# Designing a minibinder against a DUF6876 domain-containing protein

A leucine sat on a loop of the target, flanked by a proline and a histidine, near a helical surface rich in aromatic side chains. This was the site addressed on a DUF6876 domain-containing protein from Lewinellaceae, and the binder was a helical chain of 74 residues. Nothing was measured: all structures and outcomes came from computational prediction.

Target sequence: MGHLKLDLQQFTGGTSTWWRNPLHRNFSYTDGVKYVAETVGAYWLIDYVFSSQYAAQLKDQPFQVWKWSANDGKGRFVVEDGNNEVIVTYNLEFTDFPDGEVTLWFTDRTLLLPNEY

Starting binder: SKRARHLLIRYKHLFDLLKKINVAEHKDELIKAIKKIKKEVKKMLKNSKDEEEKKLYKKAIKVLKKIIKFLKKQ

Folding the sequences together gives this model.
């Protein structure tokens, strides 16, 4: 397995495009999130965040921090509120995501990189 | 191909997630969207010229069918 190598520093400030996908038309993702998804081949990250909004513990959380980590073909999302309190953890028993970490924020119906806020 | 493999993994992850959360109040909306996605993957299968790629698209379609069956029972 390789290690994650992403140039996320290029995504500062706002996004030029609010991207959408057909499964969740009421949510958007930013240029930075699109870059992560395309570079790694991991549009499922976006599906995971958006579909999880149906869950009772997340649907009323206005600011969510989605901390993804992958190691040895296994992955984990730790989802926190804006006060460092864990809301939910999702374990994925299989992933082809490179070893590494990615943090995403979900707020205002938008999935974005922290540096894009 | 990477595209076909990524689609299969994508919908396996979606299925695993949907089994973990209560989606009953959203099932009709989700079924409609998944059927649209399945139709698009069937087009990709039809247009594919690579046998290994076709196998992956067929597997992805099977996962999407399982998701629809699951949602209908919610």
């Amino acid at each position: 397995m390789g290690h994650l190598k992403l140039d996320l520093q290029q995504f500062t400030g706002g996004t030029s495009t609010w991207w959408r996908n057909p499964l969740h038309r009421n949510f958007s993702y930013t240029d930075g999130v699109k870059y992560v998804a395309e570079t790694v081949g991991a549009y499922w990250l976006i599906d995971y965040v958006f579909s999880s909004q149906y869950a009772a513990q997340l649907k009323d959380q206005p600011f969510q921090v989605w901390k993804w980590s992958a190691n040895d073909g296994k992955g984990r999302f730790v989802v926190e509120d804006g006060n460092n309190e864990v809301i939910v953890t999702y374990n994925l028993e299989f992933t082809d995501f490179p070893d590494g970490e990615v943090t995403l924020w979900f707020t205002d119906r938008t999935l974005l990189l922290p540096n894009e806020y | 191909s990477k595209r076909a493999r990524h689609l299969l993994i994508r919908y396996k992850h979606l299925f695993d997630l949907l089994k973990k959360i209560n989606v009953a109040e959203h099932k009709d909306e989700l079924i409609k969207a998944i059927k649209k996605i399945k139709k698009e993957v069937k087009k990709m299968l039809k247009n594919s010229k690579d046998e290994e790629e076709k196998k992956l698209y067929k597997k992805a379609i099977k996962v999407l069918k399982k998701i629809i069956k699951f949602l209908k029972k919610q």

The binder's first helix lay against the target's Trp44, Asp47 and Tyr48, while its second met target Leu23 and Tyr54. Each candidate carried substitutions in the binder and was compared with the current lead, initially the starting design.

## Arg10 to Asn, Leu17 to Tyr

Predicted affinity decreased with this pair. Arg10 had lain against target Tyr43 and Trp44 and formed a salt bridge with Asp47; the short, neutral Asn reached only Trp44, hydrogen bonding to its backbone. Tyr17 traded target Tyr48 for Ser52 and Tyr54, and the binder shifted. Either the lost charge or the added bulk could have been responsible.

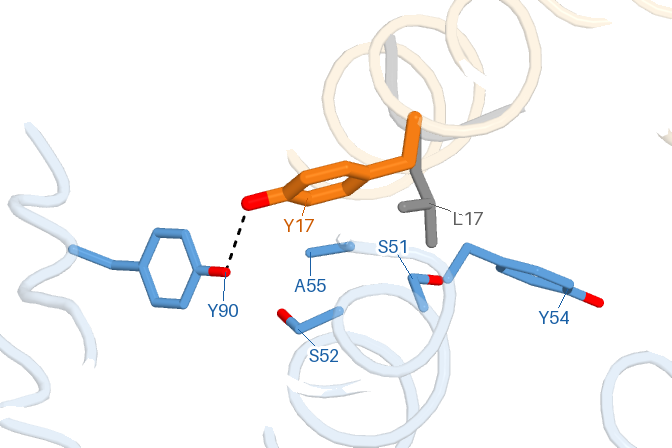
Leu17 to Tyr near target Ser51, Tyr54 and Tyr90, with the old binder overlaid on the new pose (old side chain gray, new orange, target residues blue). Each close-up shows one of several predicted models, with close polar atoms joined by dashes; only those that persist from model to model count as bonds in the text.

## His6 to Arg, Glu29 to Pro, Ile37 to Tyr

These three substitutions were computed to be unfavorable. Arg6 kept the contact with target Gly41, and Tyr37 stayed on target Leu23 while adding Pro22 and a hydrogen bond to Asn21. Pro29 lost only a glancing contact with target Tyr54. The contacts did not explain the decline, though proline may have strained the second helix.

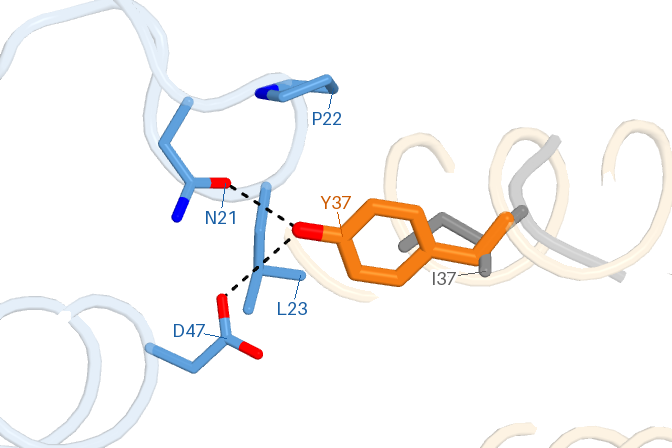
Ile37 to Tyr beside target Asn21, Pro22 and Leu23.

## Arg3 to Glu, Lys43 to Asn, Lys73 to Glu

Predicted affinity was essentially unchanged. None of these positions touched the target consistently, before or after, which probably explained their tolerance of altered charge. The starting design remained the current lead.

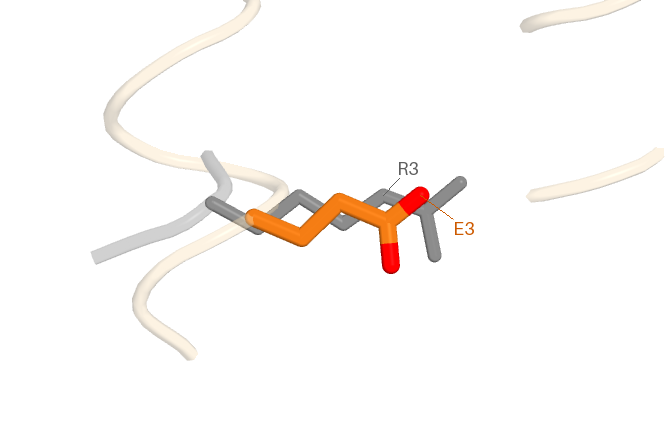
Arg3 to Glu, with no target residue near enough to be drawn.

## Ala33 to Asn, Ile34 to Leu, Lys36 to Glu

Predicted binding was stronger with this set. Lys36 had placed a positive charge beside target Arg25, and Glu turned that pairing into a salt bridge. Ala33 had simply rested on target Leu23, whereas Asn also hydrogen bonded to its backbone and to Arg25. Leu34 preserved the hydrophobic contact with Leu23. A better polar match to the loop was the likely cause, although no substitution was tested alone. All three were carried forward.

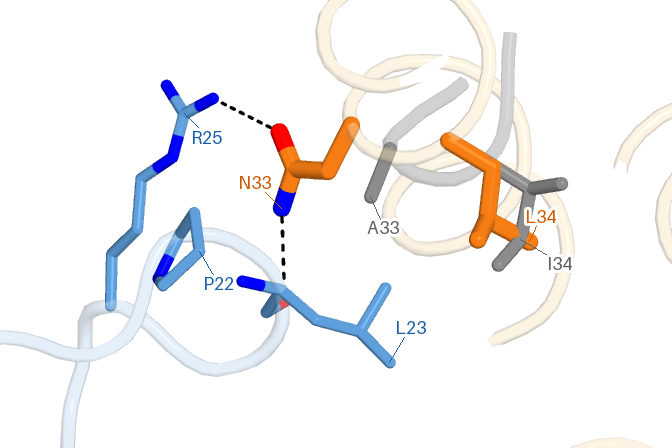
Ala33 to Asn and Ile34 to Leu beside target Pro22, Leu23 and Arg25.

## Ile9 to Pro, His26 to Gln

Predicted affinity increased, and this candidate became the current lead. Pro9 gave up the contact Ile had made with target Phe94, while Gln26 lay against target Tyr54 as His had. Binder Arg5 lost its salt bridge to target Asp96, but binder His6 gained a hydrogen bond to the backbone of target Gly41. Proline may have reseated the start of the first helix, though the contacts alone did not account for the gain.

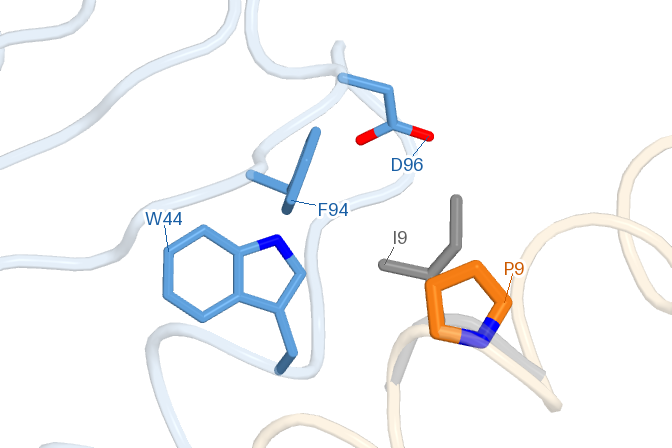
Ile9 to Pro near target Trp44, Phe94 and Asp96.

## Pro9 to Ile, Lys12 to Gln

This pair lowered predicted affinity. Ile9 returned to target Phe94 and also touched Asp96, but binder His6 lost its backbone hydrogen bond. Position 12 made no steady contact in either form. The reversal suggested that Pro9 had contributed to the earlier gain, perhaps by positioning His6.

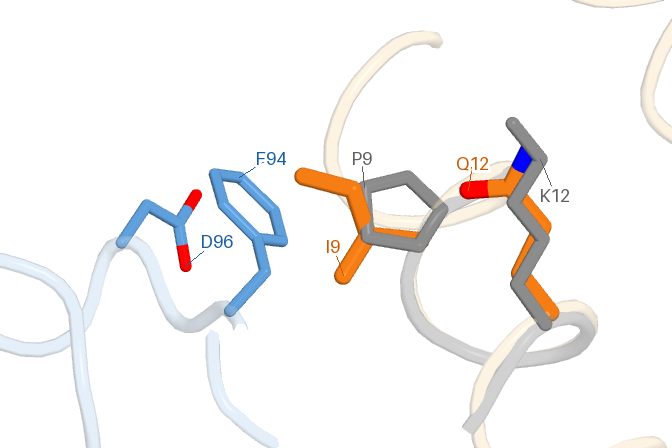
Pro9 to Ile and Lys12 to Gln, shown with target Phe94 and Asp96.

## Leu30 to Trp, Asn47 to Lys

Predicted binding was much weaker. Leu30 had rested on target Leu23; Trp extended to His24, Ser51 and Tyr54 as well, while binder Val23 lost its contact with Tyr54. Binder position 47 stayed off the interface. The large indole may have crowded the space between the target's loop and helix.

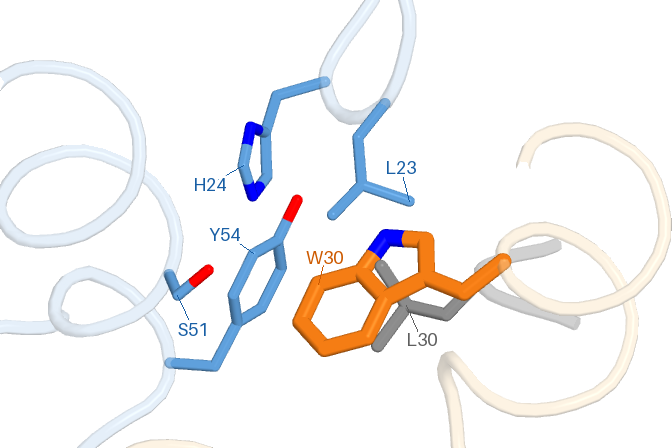
Leu30 to Trp among target Leu23, His24, Ser51 and Tyr54.

## Leu30 to Trp, Lys43 to Asn

This combination was computed to be unfavorable. Trp30 touched target Leu23, His24 and Tyr54, and binder Val23 again lost Tyr54. Binder Asn43 made no steady contact and had appeared earlier in a neutral candidate, so Trp was the likelier cause.

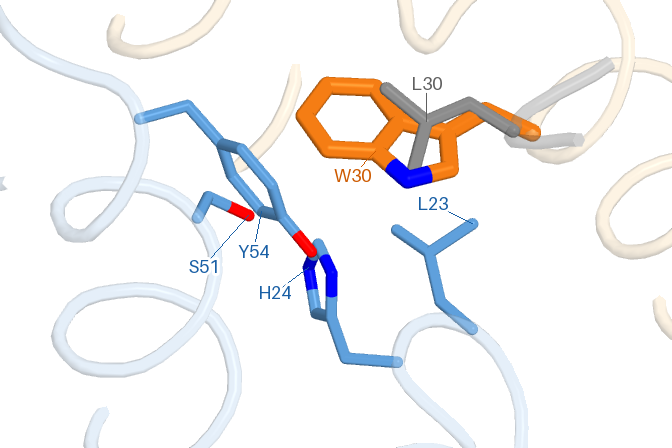
Leu30 to Trp, drawn with target Leu23, His24, Ser51 and Tyr54.

## Arg10 to Gln, Leu14 to Ile, Leu30 to Val

Predicted affinity decreased sharply. Gln10 kept the contacts with target Tyr43 and Trp44 but offered Asp47 only a hydrogen bond in place of a salt bridge. Ile14 left target Leu23 for Asp47 and Tyr48, and the shorter Val30 merely grazed Leu23 and His24. Losing both a charge pair and hydrophobic cover on Leu23 plausibly explained the drop.

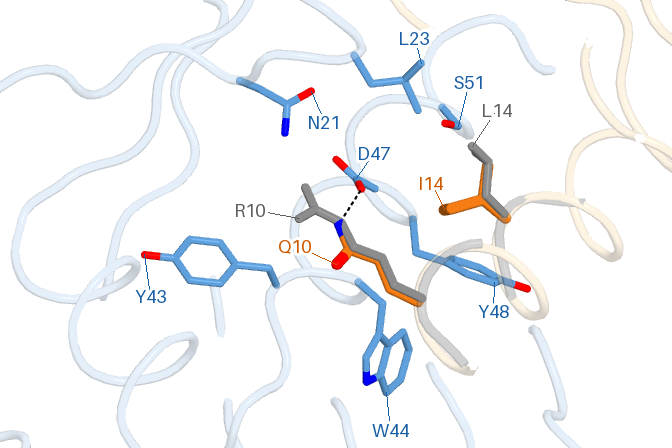
Arg10 to Gln and Leu14 to Ile near target Leu23, Tyr43, Trp44, Asp47 and Tyr48.

## Glu25 to Lys, Leu30 to Trp

Predicted affinity was lower than for the current lead. Binder position 25 stayed clear of the target, while Trp30 again added target His24 and Tyr54 as binder Val23 lost Tyr54. The same pattern alongside three different noncontacting substitutions pointed to Trp being too bulky here.

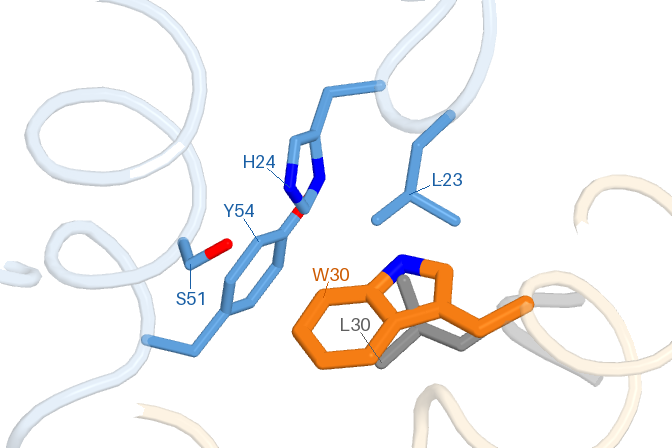
Leu30 to Trp with target Leu23, His24, Ser51 and Tyr54 nearby.

## His6 to Leu, Arg10 to Glu, Leu30 to Arg

These substitutions were computed to be strongly unfavorable. The binder could not be placed reliably, so its new contacts were unknown. In the previous pose, Glu10 would have faced the like charge of target Asp47, Arg30 would have brought a charge against target Leu23, and Leu6 would have lacked a polar side chain for target Gly41.

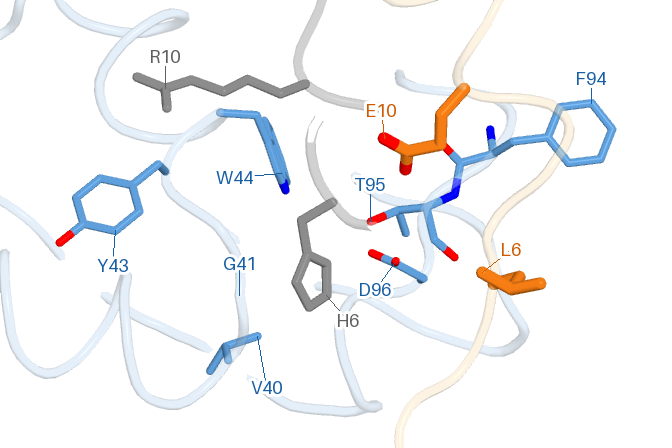
Arg10 to Glu and His6 to Leu, overlaid on the earlier pose near target Gly41, Tyr43 and Trp44.

## His6 to Arg, Val23 to Met, Asn33 to Met

Predicted binding weakened. Arg6 exchanged the hydrogen bond to target Gly41 for a backbone hydrogen bond and a salt bridge with Glu38, and binder Met23 kept Val's contact with target Tyr54. Met33 still touched target Leu23 and Arg25 but lost both of Asn's hydrogen bonds, which may have outweighed the new salt bridge.

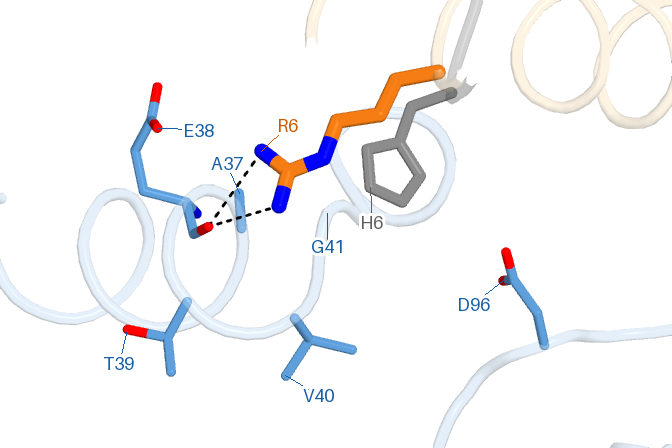
His6 to Arg beside target Glu38, Val40 and Gly41.

## Leu17 to Ala, Gln26 to Asn

A large decrease in predicted affinity followed. Leu17 had spanned target Tyr48 and Ser51, whereas Ala reached only Tyr48. Asn26 stayed on target Tyr54 and gained a hydrogen bond to it, so lost hydrophobic packing at position 17 seemed the likelier cause.

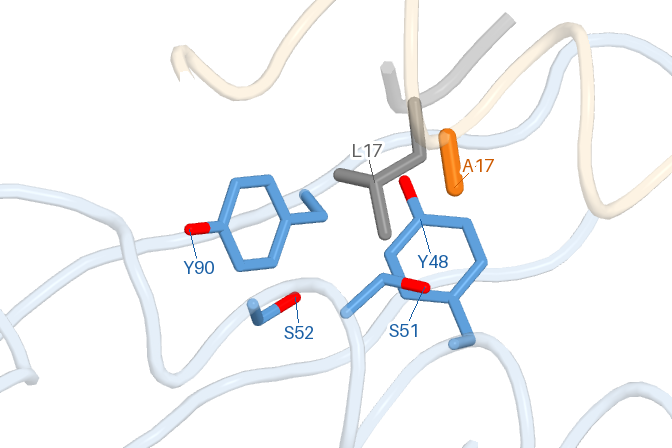
Leu17 to Ala near target Tyr48, Ser51, Ser52 and Tyr90.

## Arg10 to Lys, Leu17 to Asn

Predicted affinity was far lower. Lys10 preserved the salt bridge with target Asp47 but lost Tyr43 and Trp44, aromatic residues well suited to arginine's flat guanidinium group. Polar Asn17 left target Tyr48 for Tyr54, Ala55 and a hydrogen bond to the Ser51 backbone. The binder shifted, separating its His6 from target Gly41 and its His13 from target Trp44. The salt bridge alone was apparently insufficient to hold the pose.

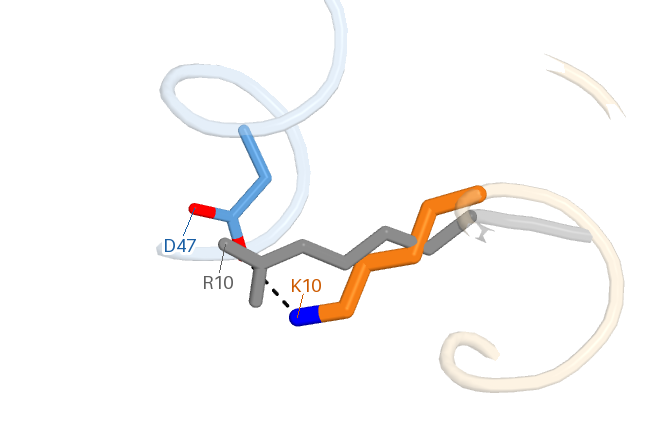
Arg10 to Lys beside target Asp47, with the old binder overlaid on the new pose.

## Ile21 to Leu, Asn33 to Gln, Ile37 to Trp

This set greatly weakened predicted binding. Ile21 had rested on target Ala55, which Leu only brushed. The longer Gln33 lost both hydrogen bonds to the target loop, and Trp37 kept target Leu23 but lost Pro22. The salt bridge from binder Glu36 to target Arg25 also disappeared, suggesting that the loop required a close geometric fit.

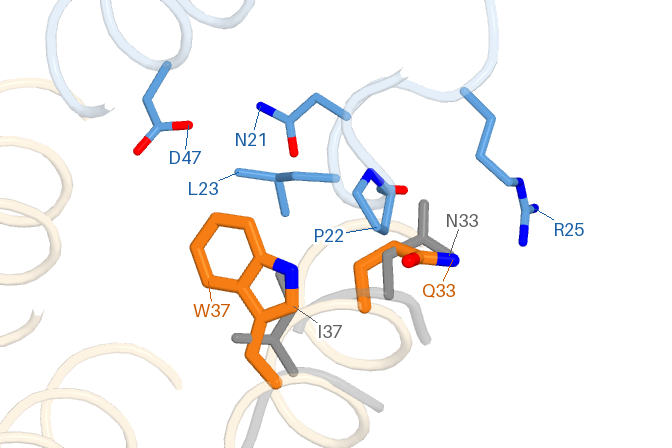
Asn33 to Gln and Ile37 to Trp beside target Pro22, Leu23 and Arg25.

## Val23 to Lys, Ile37 to Met

Predicted affinity decreased markedly. Binder Lys23 abandoned the contact Val had made with target Tyr54. Met37 retained target Leu23 but not Pro22, and binder Asn33 no longer packed against target Arg25. Compact, branched hydrophobic side chains may have suited these positions better than long, flexible ones.

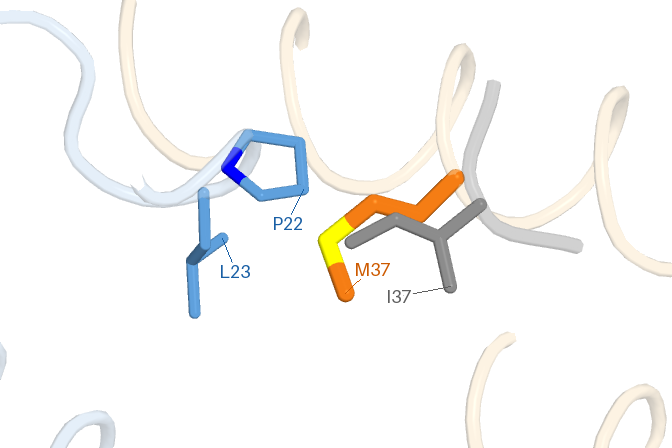
Ile37 to Met beside target Pro22 and Leu23.

## Arg10 to Lys, His13 to Phe, Asn33 to Phe

The candidate was computed to be highly unfavorable, and no trustworthy pose emerged. It altered both residues that had lain on target Trp44 and removed the amide that had hydrogen bonded to the target loop. Both patches may have been disrupted, but the individual effects could not be separated.

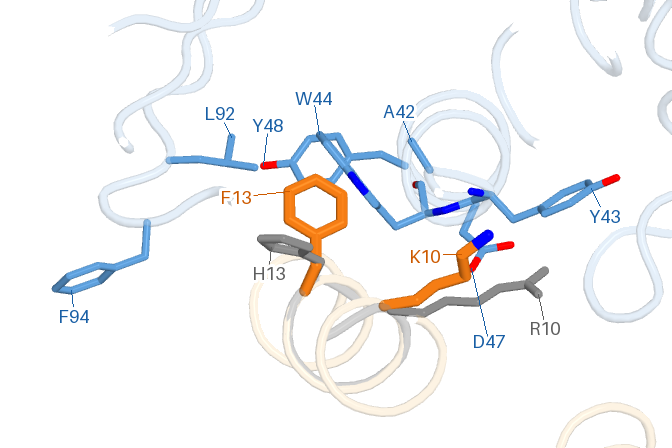
Arg10 to Lys and His13 to Phe, overlaid on the earlier pose near target Trp44, Asp47 and Leu92.

## The final design

The best design combined Ala33 to Asn, Ile34 to Leu and Lys36 to Glu with Ile9 to Pro and His26 to Gln. Its predicted affinity was much higher than that of the starting binder, and its interface was modelled with confidence.

Final binder: SKRARHLLPRYKHLFDLLKKINVAEQKDELIKNLKEIKKEVKKMLKNSKDEEEKKLYKKAIKVLKKIIKFLKKQ

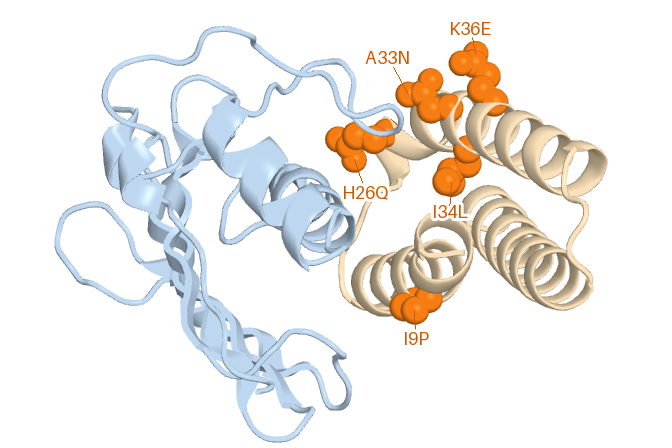
The final complex, with the target pale blue, the binder pale orange and the substituted side chains as orange spheres.

## What this target wants from a binder

The predictions favored a hydrophobic cluster around target Leu23, formed by binder Leu14, Leu30, Leu34 and Ile37. At its edge, they favored a short amide at position 33 for the loop backbone and an acid at position 36 for target Arg25.

Along the target's helical surface, the favored binder had Arg10 pairing with Asp47 while lying against Tyr43 and Trp44, with His13 also on Trp44. Its Leu17 covered target Tyr48 and Ser51, its Ile21 met Ala55, and its Val23 and Gln26 met Tyr54. Binder Pro9 appeared to help His6 hydrogen bond to target Gly41.

Because substitutions came in groups, the warnings remained inferences. The predictions disfavored candidates that replaced Arg10, Leu17 or Asn33, put aromatic bulk at position 30 or 37, or placed a charge at position 23 or 30. They favored fitting size and chemistry over extra contacts, which repeatedly accompanied weaker predicted binding.